# Fitting a minibinder to a DUF5615 family PIN-like protein

The surface this binder covers is built around a short, alanine-rich stretch of helix. Beside it lie a leucine on a strand and several loops, which offer prolines, exposed backbone and an aspartate. The target is a DUF5615 family PIN-like protein from Alphaproteobacteria, and the sequence used here may be one domain of it.

Target: MRFAIEACVPAQLAVALRAFGADVTLASGRPGMPDDEVLSGSVSRDRVLITSDKDFGELVFRDGKAAVGVVLIRFDIVFDVLADETAKRILALEGEGRGVFAVLERTSVRIRHMPG

Starting binder: SRRERRELRSFIRAGLDLFREMFRRWRRRRRRGHHHHEEELRRLLRNIYGSIQWLMRILRGKARDGDDESRRIIRRALRRLRRLKRRIERAMQ

The predicted pose of the binder on its target:
Amino acid sequence: MRFAIEACVPAQLAVALRAFGADVTLASGRPGMPDDEVLSGSVSRDRVLITSDKDFGELVFRDGKAAVGVVLIRFDIVFDVLADETAKRILALEGEGRGVFAVLERTSVRIRHMPG
Amino acid sequence: SRRERRELRSFIRAGLDLFREMFRRWRRRRRRGHHHHEEELRRLLRNIYGSIQWLMRILRGKARDGDDESRRIIRRALRRLRRLKRRIERAMQ
């Protein structure tokens, strides 16, 4: 259960994941770091990337960039009650997000397997 | 129970450690003077602040249902979180 979480994702999700025993680090990145550098950093650290930036879908599926896995959050976790639930949903994903591109909506999930 | 208290301490540690790490990163980046990323730095600070408030609300809820030892653990955690929250409030000014 190894994740890298971007600063755009509310930190309460990272706290919830850590409380469930996941190894969560902040995604490496200076302000303004290009998304492809963020993604390659998660790969070098063997971590599933958790983000709210939809541009990672283009990097993986159009540009063919490698990823350990991607979880794209497409709803607002600022509502406090959702962080624990969202953490559980991520940990319940196939392979805990490894090998998939998962798009999490508020009540549904779409999963695509990584190219290859 | 002993298990429940261990889980509570772990939960608190996970939050405090993360929020402190995030604030240290914010301070370091702010000091480097790269002002063209100010909006990103503000979003990071708001993220930390909101997440602290979230953890404090969760802990207050757990205190209502907890035994005396759990309440003591939570009170100590809330003091530490309030102290960090105030530092972030000053940084937001």

The binder has 93 residues and meets the target with its first two helices and the loop between them. Helix 1 lies across target A11, A14, V15, R18, A19 and L26. Helix 2 runs from the target loop containing P31, past P10 and Q12, to D80.

Every structure and every verdict on binding here comes from prediction, and none from measurement. Each design makes one edit to the binder and is compared with the reference, meaning the best design so far.

## Polar side chains along both helices

The first design, E40N, ranks far worse than the starting binder. In the reference, binder E40 on helix 2 rests against target P31 and hydrogen bonds to the backbone of G32. Asparagine is shorter and uncharged, so it may be unable to make the same bond. The prediction no longer places the binder with confidence, which leaves that explanation an inference.

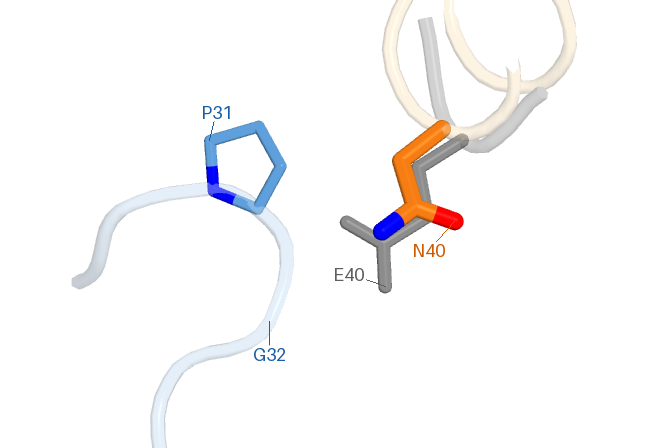
E40N beside target P31 and G32, with the old side chain in gray, the new one in orange and target residues in blue. Each close-up shows one of several predicted models, with close polar atoms joined by dashes; the text counts only contacts that most of the models share.

With D17N, the binder is predicted to bind far worse. Binder D17, on helix 1, only grazes target R18, yet the variant has no reliable docked position. The edit keeps the side chain's size and removes its negative charge. A loose attraction to the arginine could matter, but so faint a contact does not explain a drop this large.

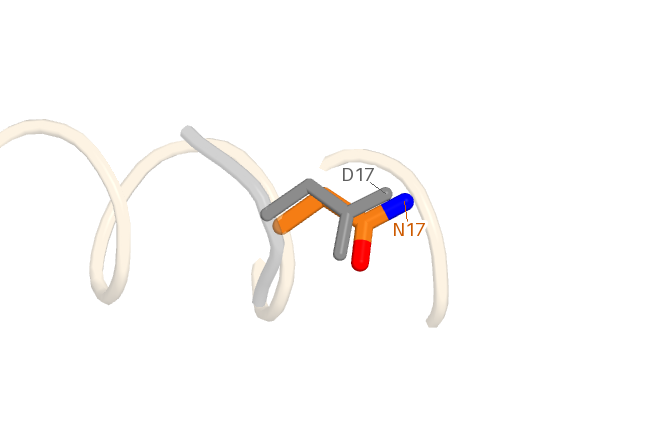
D17N, with no target residue near enough to be drawn.

R57S also ranks far lower. Binder R57 on helix 2 forms a salt bridge with target D80 at one end of the site. Serine has neither the reach nor the charge to replace it, and the modelled complex becomes uncertain. This suggests that a long, positive side chain is useful here.

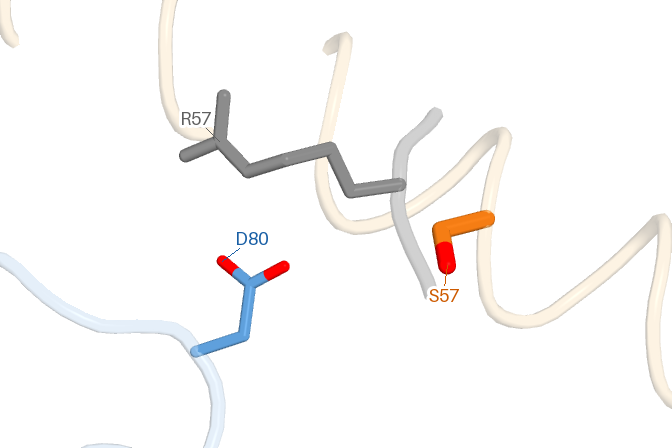
R57S and target D80.

Next comes S51E, which ranks far worse. Binder S51 sits against target A11, hydrogen bonding to the backbone of A11 and Q12 and to the Q12 side chain. A small hydroxyl suits such close quarters. Glutamate probably crowds the spot and brings a charge that is costly to bury, though the variant yields no trustworthy arrangement in which to check.

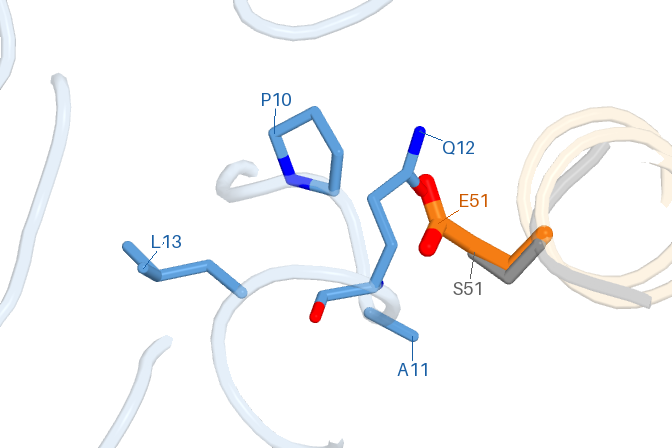
S51E laid onto the earlier design's pose, with target P10, A11, Q12 and L13.

R25Q ranks better and becomes the reference. Position 25 on binder helix 1 leans on target L26 whether it holds arginine or glutamine. Nearby, binder L18 trades its contact with L26 for one with target V15, and binder S51 loses its hydrogen bond to the A11 backbone. A shorter, neutral side chain may sit more comfortably by the leucine, but these mixed changes offer no clear cause for the gain.

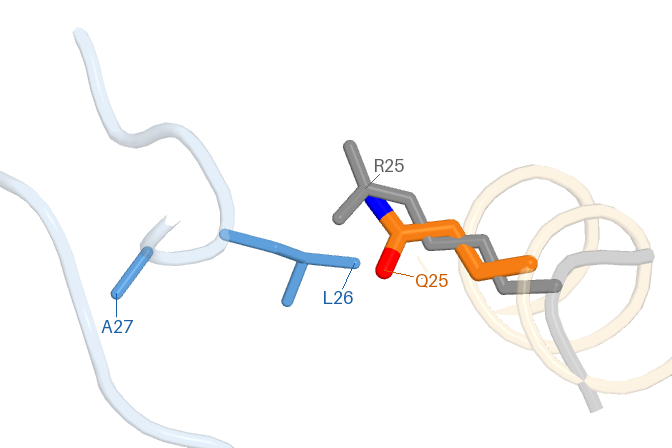
R25Q next to target L26 and A27.

## Around the target's helix and its proline loop

F19M, made on the new reference, is predicted to bind far worse. Binder F19 on helix 1 presses against target V15, and with methionine the binder finds no dependable placement. Both side chains are hydrophobic, so the difference plausibly lies in shape: a flexible chain is a poor stand-in for a broad, rigid ring.

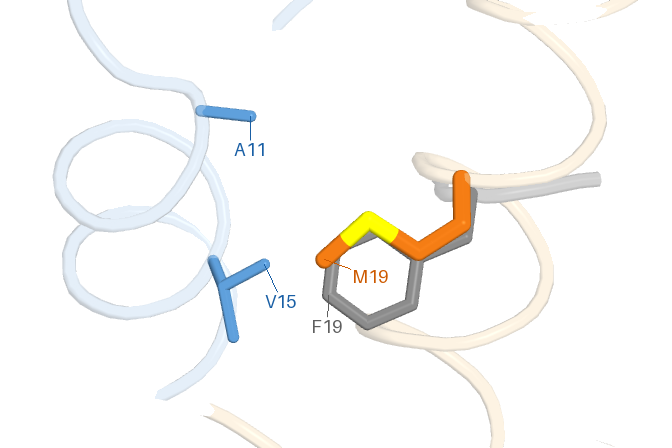
F19M with target A11 and V15.

The H37Q design ranks lower. Binder H37, in the loop between the helices, lies against target P31, and glutamine keeps that contact. Flat rings often pair well with proline, which may give histidine the advantage, although the contacts alone do not separate the two.

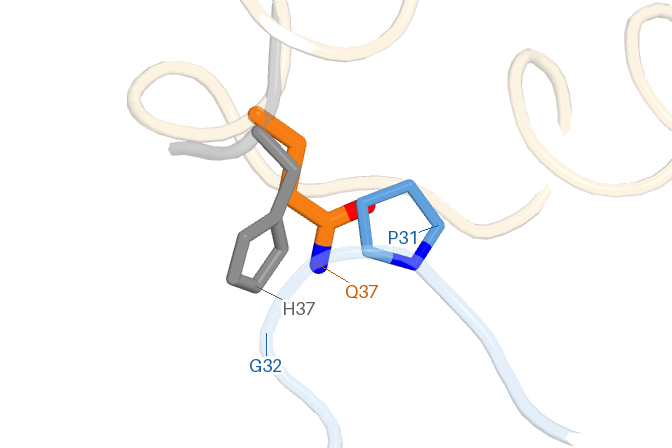
H37Q near target P31 and G32.

E21R ranks far worse. In the current reference, binder E21 on helix 1 makes a salt bridge with target R18. Reversing the charge would put one arginine opposite another, and the prediction cannot settle on a complex. Together with D17N, this hints that the target's arginine is best met by acidic residues.

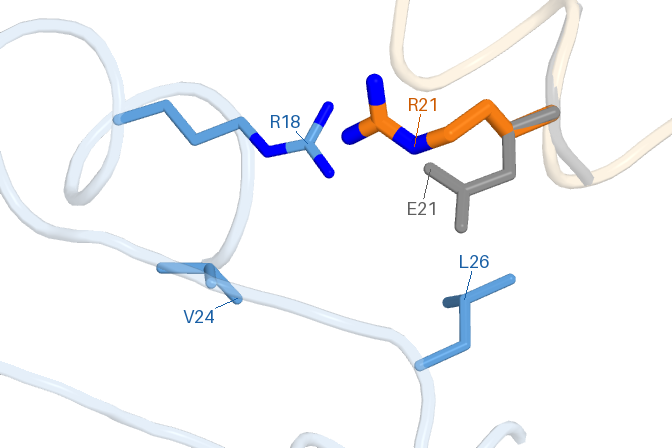
E21R laid onto the earlier design's pose, with target R18, V24 and L26.

For G15S, the outcome is a far lower rank. Binder G15 on helix 1 just brushes target V15, and the serine variant cannot be docked convincingly. Glycine's light contact may be misleading, since having no side chain could be what lets the two helices approach each other.

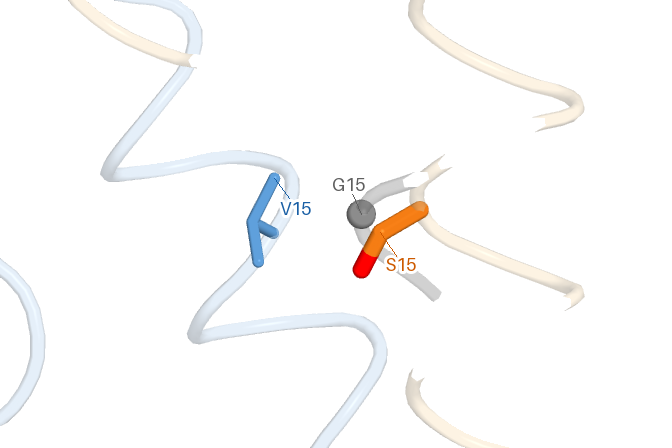
G15S opposite target V15.

R57W is predicted to bind worse. Binder R57 holds no consistent contact with the target in this reference, and neither does the tryptophan, while binder L18 loses its contact with target V15. The local contacts say little about why. Both replacements tried at position 57 remove a positive charge near target D80, so even an intermittent attraction may count. Tryptophan costs less than serine did, though against a different reference.

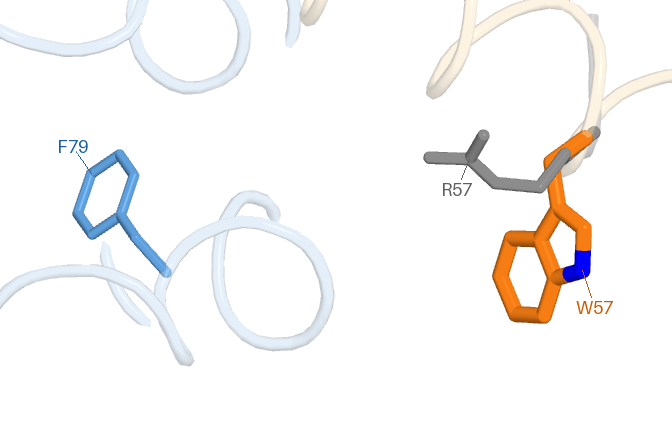
R57W alongside target F79.

R29Y ranks far better, and the reference now carries it along with R25Q. Binder R29, toward the end of helix 1, hydrogen bonds to the backbone of target G29 and touches P31. Tyrosine also makes a bond to that backbone, while lying against target G29, R30 and P31. Binder H34, in the connecting loop, gains contacts with R30 and P31 too.

The likely benefit is that tyrosine combines a hydrogen-bonding group with a flat face that can cover the loop. Removing a positive charge near target R30 may help as well.

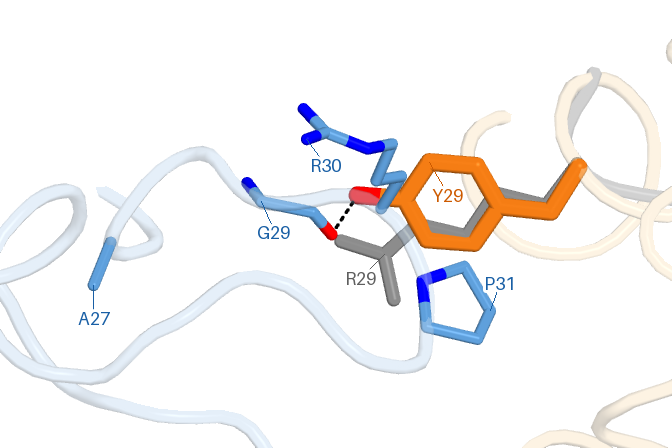
R29Y with target A27, G29, R30 and P31.

## The face against the target's helix

G15V ranks far worse than the updated reference. Binder G15 still skims target V15, and a valine in its place leaves the binder's position unresolved. With a polar and a nonpolar replacement giving the same result, lack of room is the simplest reading.

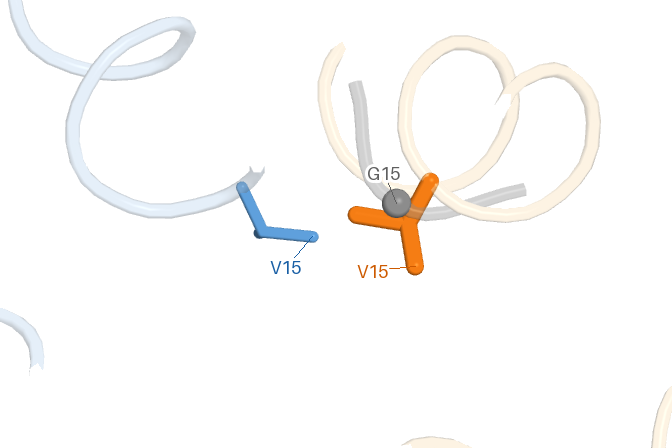
G15V facing target V15.

L18R is predicted to bind far worse. In this reference, binder L18 nestles among target A11, A14, V15, R18 and L26, in the middle of the patch that helix 1 covers. Arginine would push a charge into mostly nonpolar surroundings, next to the target's own arginine. No credible complex emerges, in keeping with that mismatch.

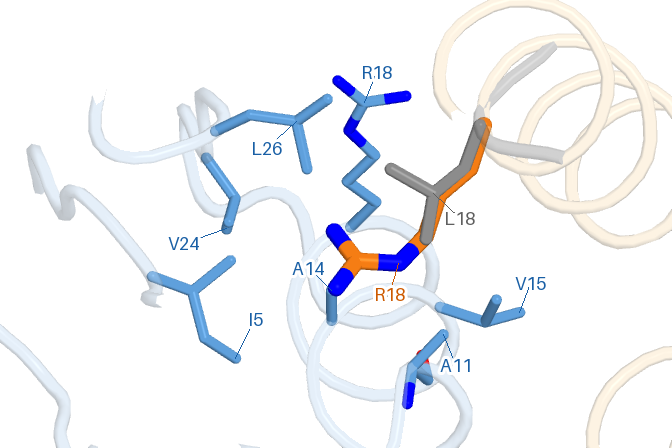
L18R laid onto the earlier design's pose, among target I5, A11, A14, V15, R18, V24 and L26.

The W54N design ranks far lower. Binder W54 on helix 2 spans target Q12, V15 and D80 and hydrogen bonds to the D80 backbone. Asparagine makes only glancing contact with Q12 and V78. Elsewhere, binder E21 picks up target L26 and binder H37 picks up G32, but these additions evidently do not compensate. The large indole ring appears to bridge the target's helix and the D80 loop in a way a small amide cannot.

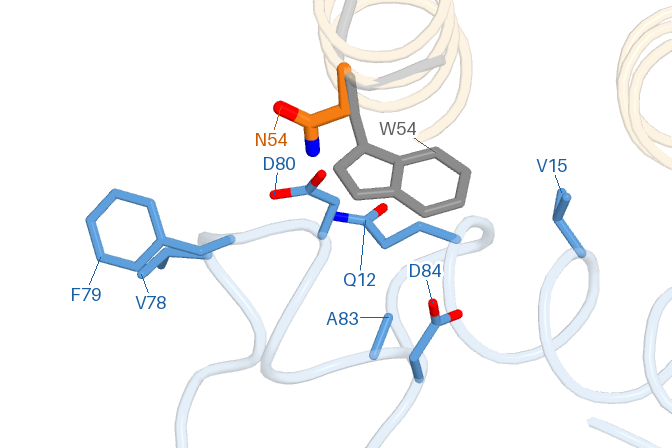
W54N with target Q12, V15, V78, F79, D80, A83 and D84.

F11L ranks higher and joins the two earlier edits in the reference. Binder F11, early in helix 1, sits against target A19, whereas leucine only lightly touches V15 and A19. The rank rises as the contact thins, so the contacts do not account for the gain. Perhaps a smaller hydrophobic residue is easier to accommodate at this edge.

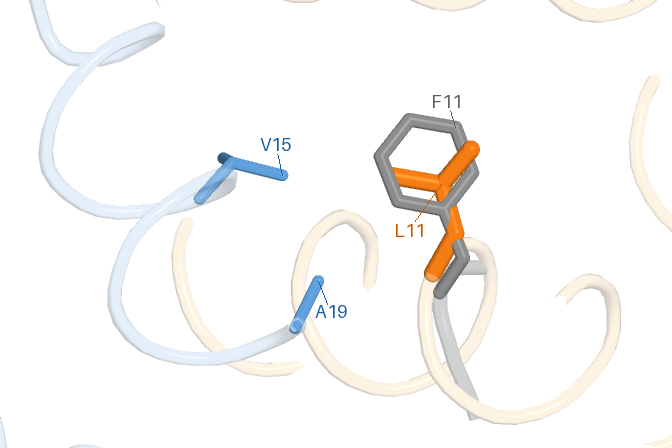
F11L near target V15 and A19.

S10A ranks about the same, and the reference keeps its serine. Either residue at binder position 10 makes only marginal contact with target A19. The hydroxyl seems to contribute little here, in contrast to the hydrogen-bonding role it has at binder S51.

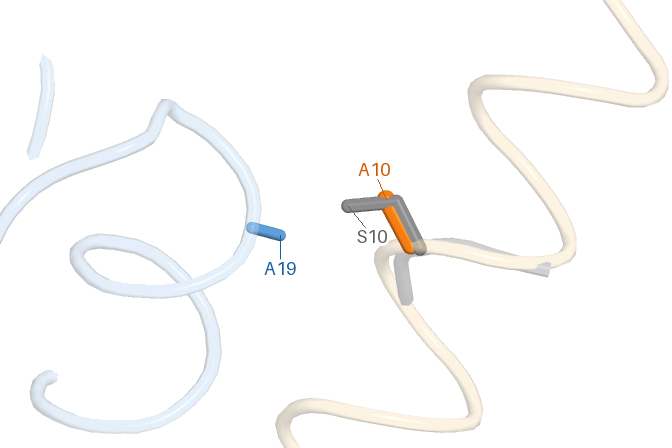
S10A beside target A19.

L18I leaves the ranking essentially unchanged and is not carried forward. Binder L18 now contacts target A11, A14, V15 and R18, and isoleucine retains all but A11. Set beside the arginine result, this suggests that position 18 needs a nonpolar side chain of about this size but tolerates different branching.

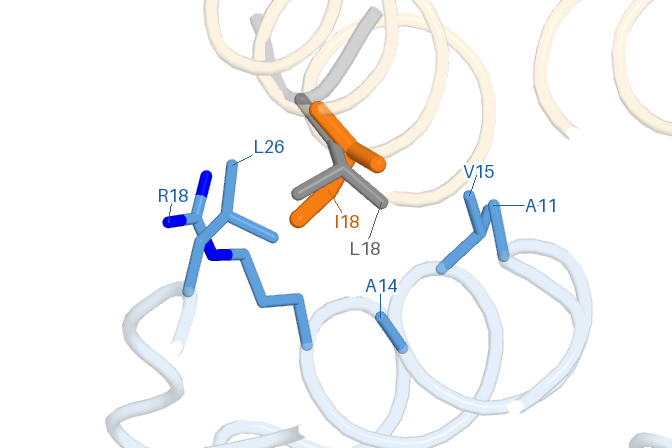
L18I among target A11, A14, V15, R18 and L26.

## The whole interface

The best design overall carries F11L, R25Q and R29Y. It ranks far better than the starting binder, and its interface is predicted with confidence.

Final binder: SRRERRELRSLIRAGLDLFREMFRQWRRYRRRGHHHHEEELRRLLRNIYGSIQWLMRILRGKARDGDDESRRIIRRALRRLRRLKRRIERAMQ

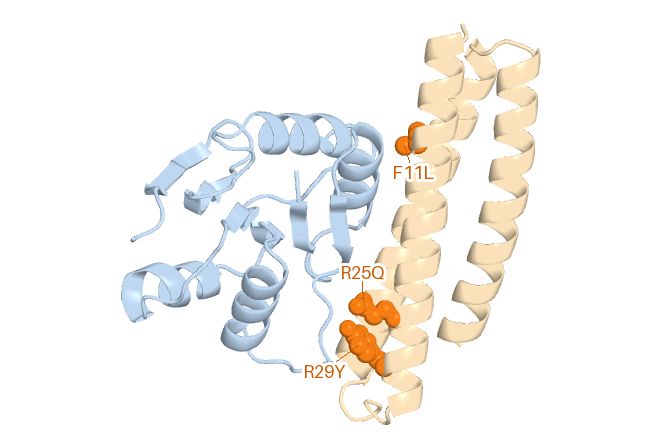
The final complex, with the target in pale blue, the binder in pale orange and the side chains that differ from the start as orange spheres.

Against the target's helix, the predictions favor a close, nonpolar fit. That means leucine or isoleucine at binder position 18, phenylalanine at 19 and glycine at 15, with leucine preferred to phenylalanine at 11. Binder W54 extends this surface toward target D80, and a small serine at 51 fits beside target A11 and Q12. Binder A14, M22 and N47 also contact the target, N47 through hydrogen bonds to its backbone, but no edit tests them.

At the target loop from G29 to G32, the predictions favor rings and side chains that can reach the backbone: tyrosine at binder position 29, histidine at 37 and glutamate at 40. Next to target L26, glutamine at 25 is preferred to arginine. Charges do best when they complement the target, with binder D17 and E21 near target R18, and binder R57 near target D80, where the final model again shows a salt bridge.

The edits to avoid, by these predictions, are those that add bulk at binder positions 15 or 51, put a positive charge at 18 or 21, remove the charge at 17, 40 or 57, or give up the rings at 19, 37 and 54.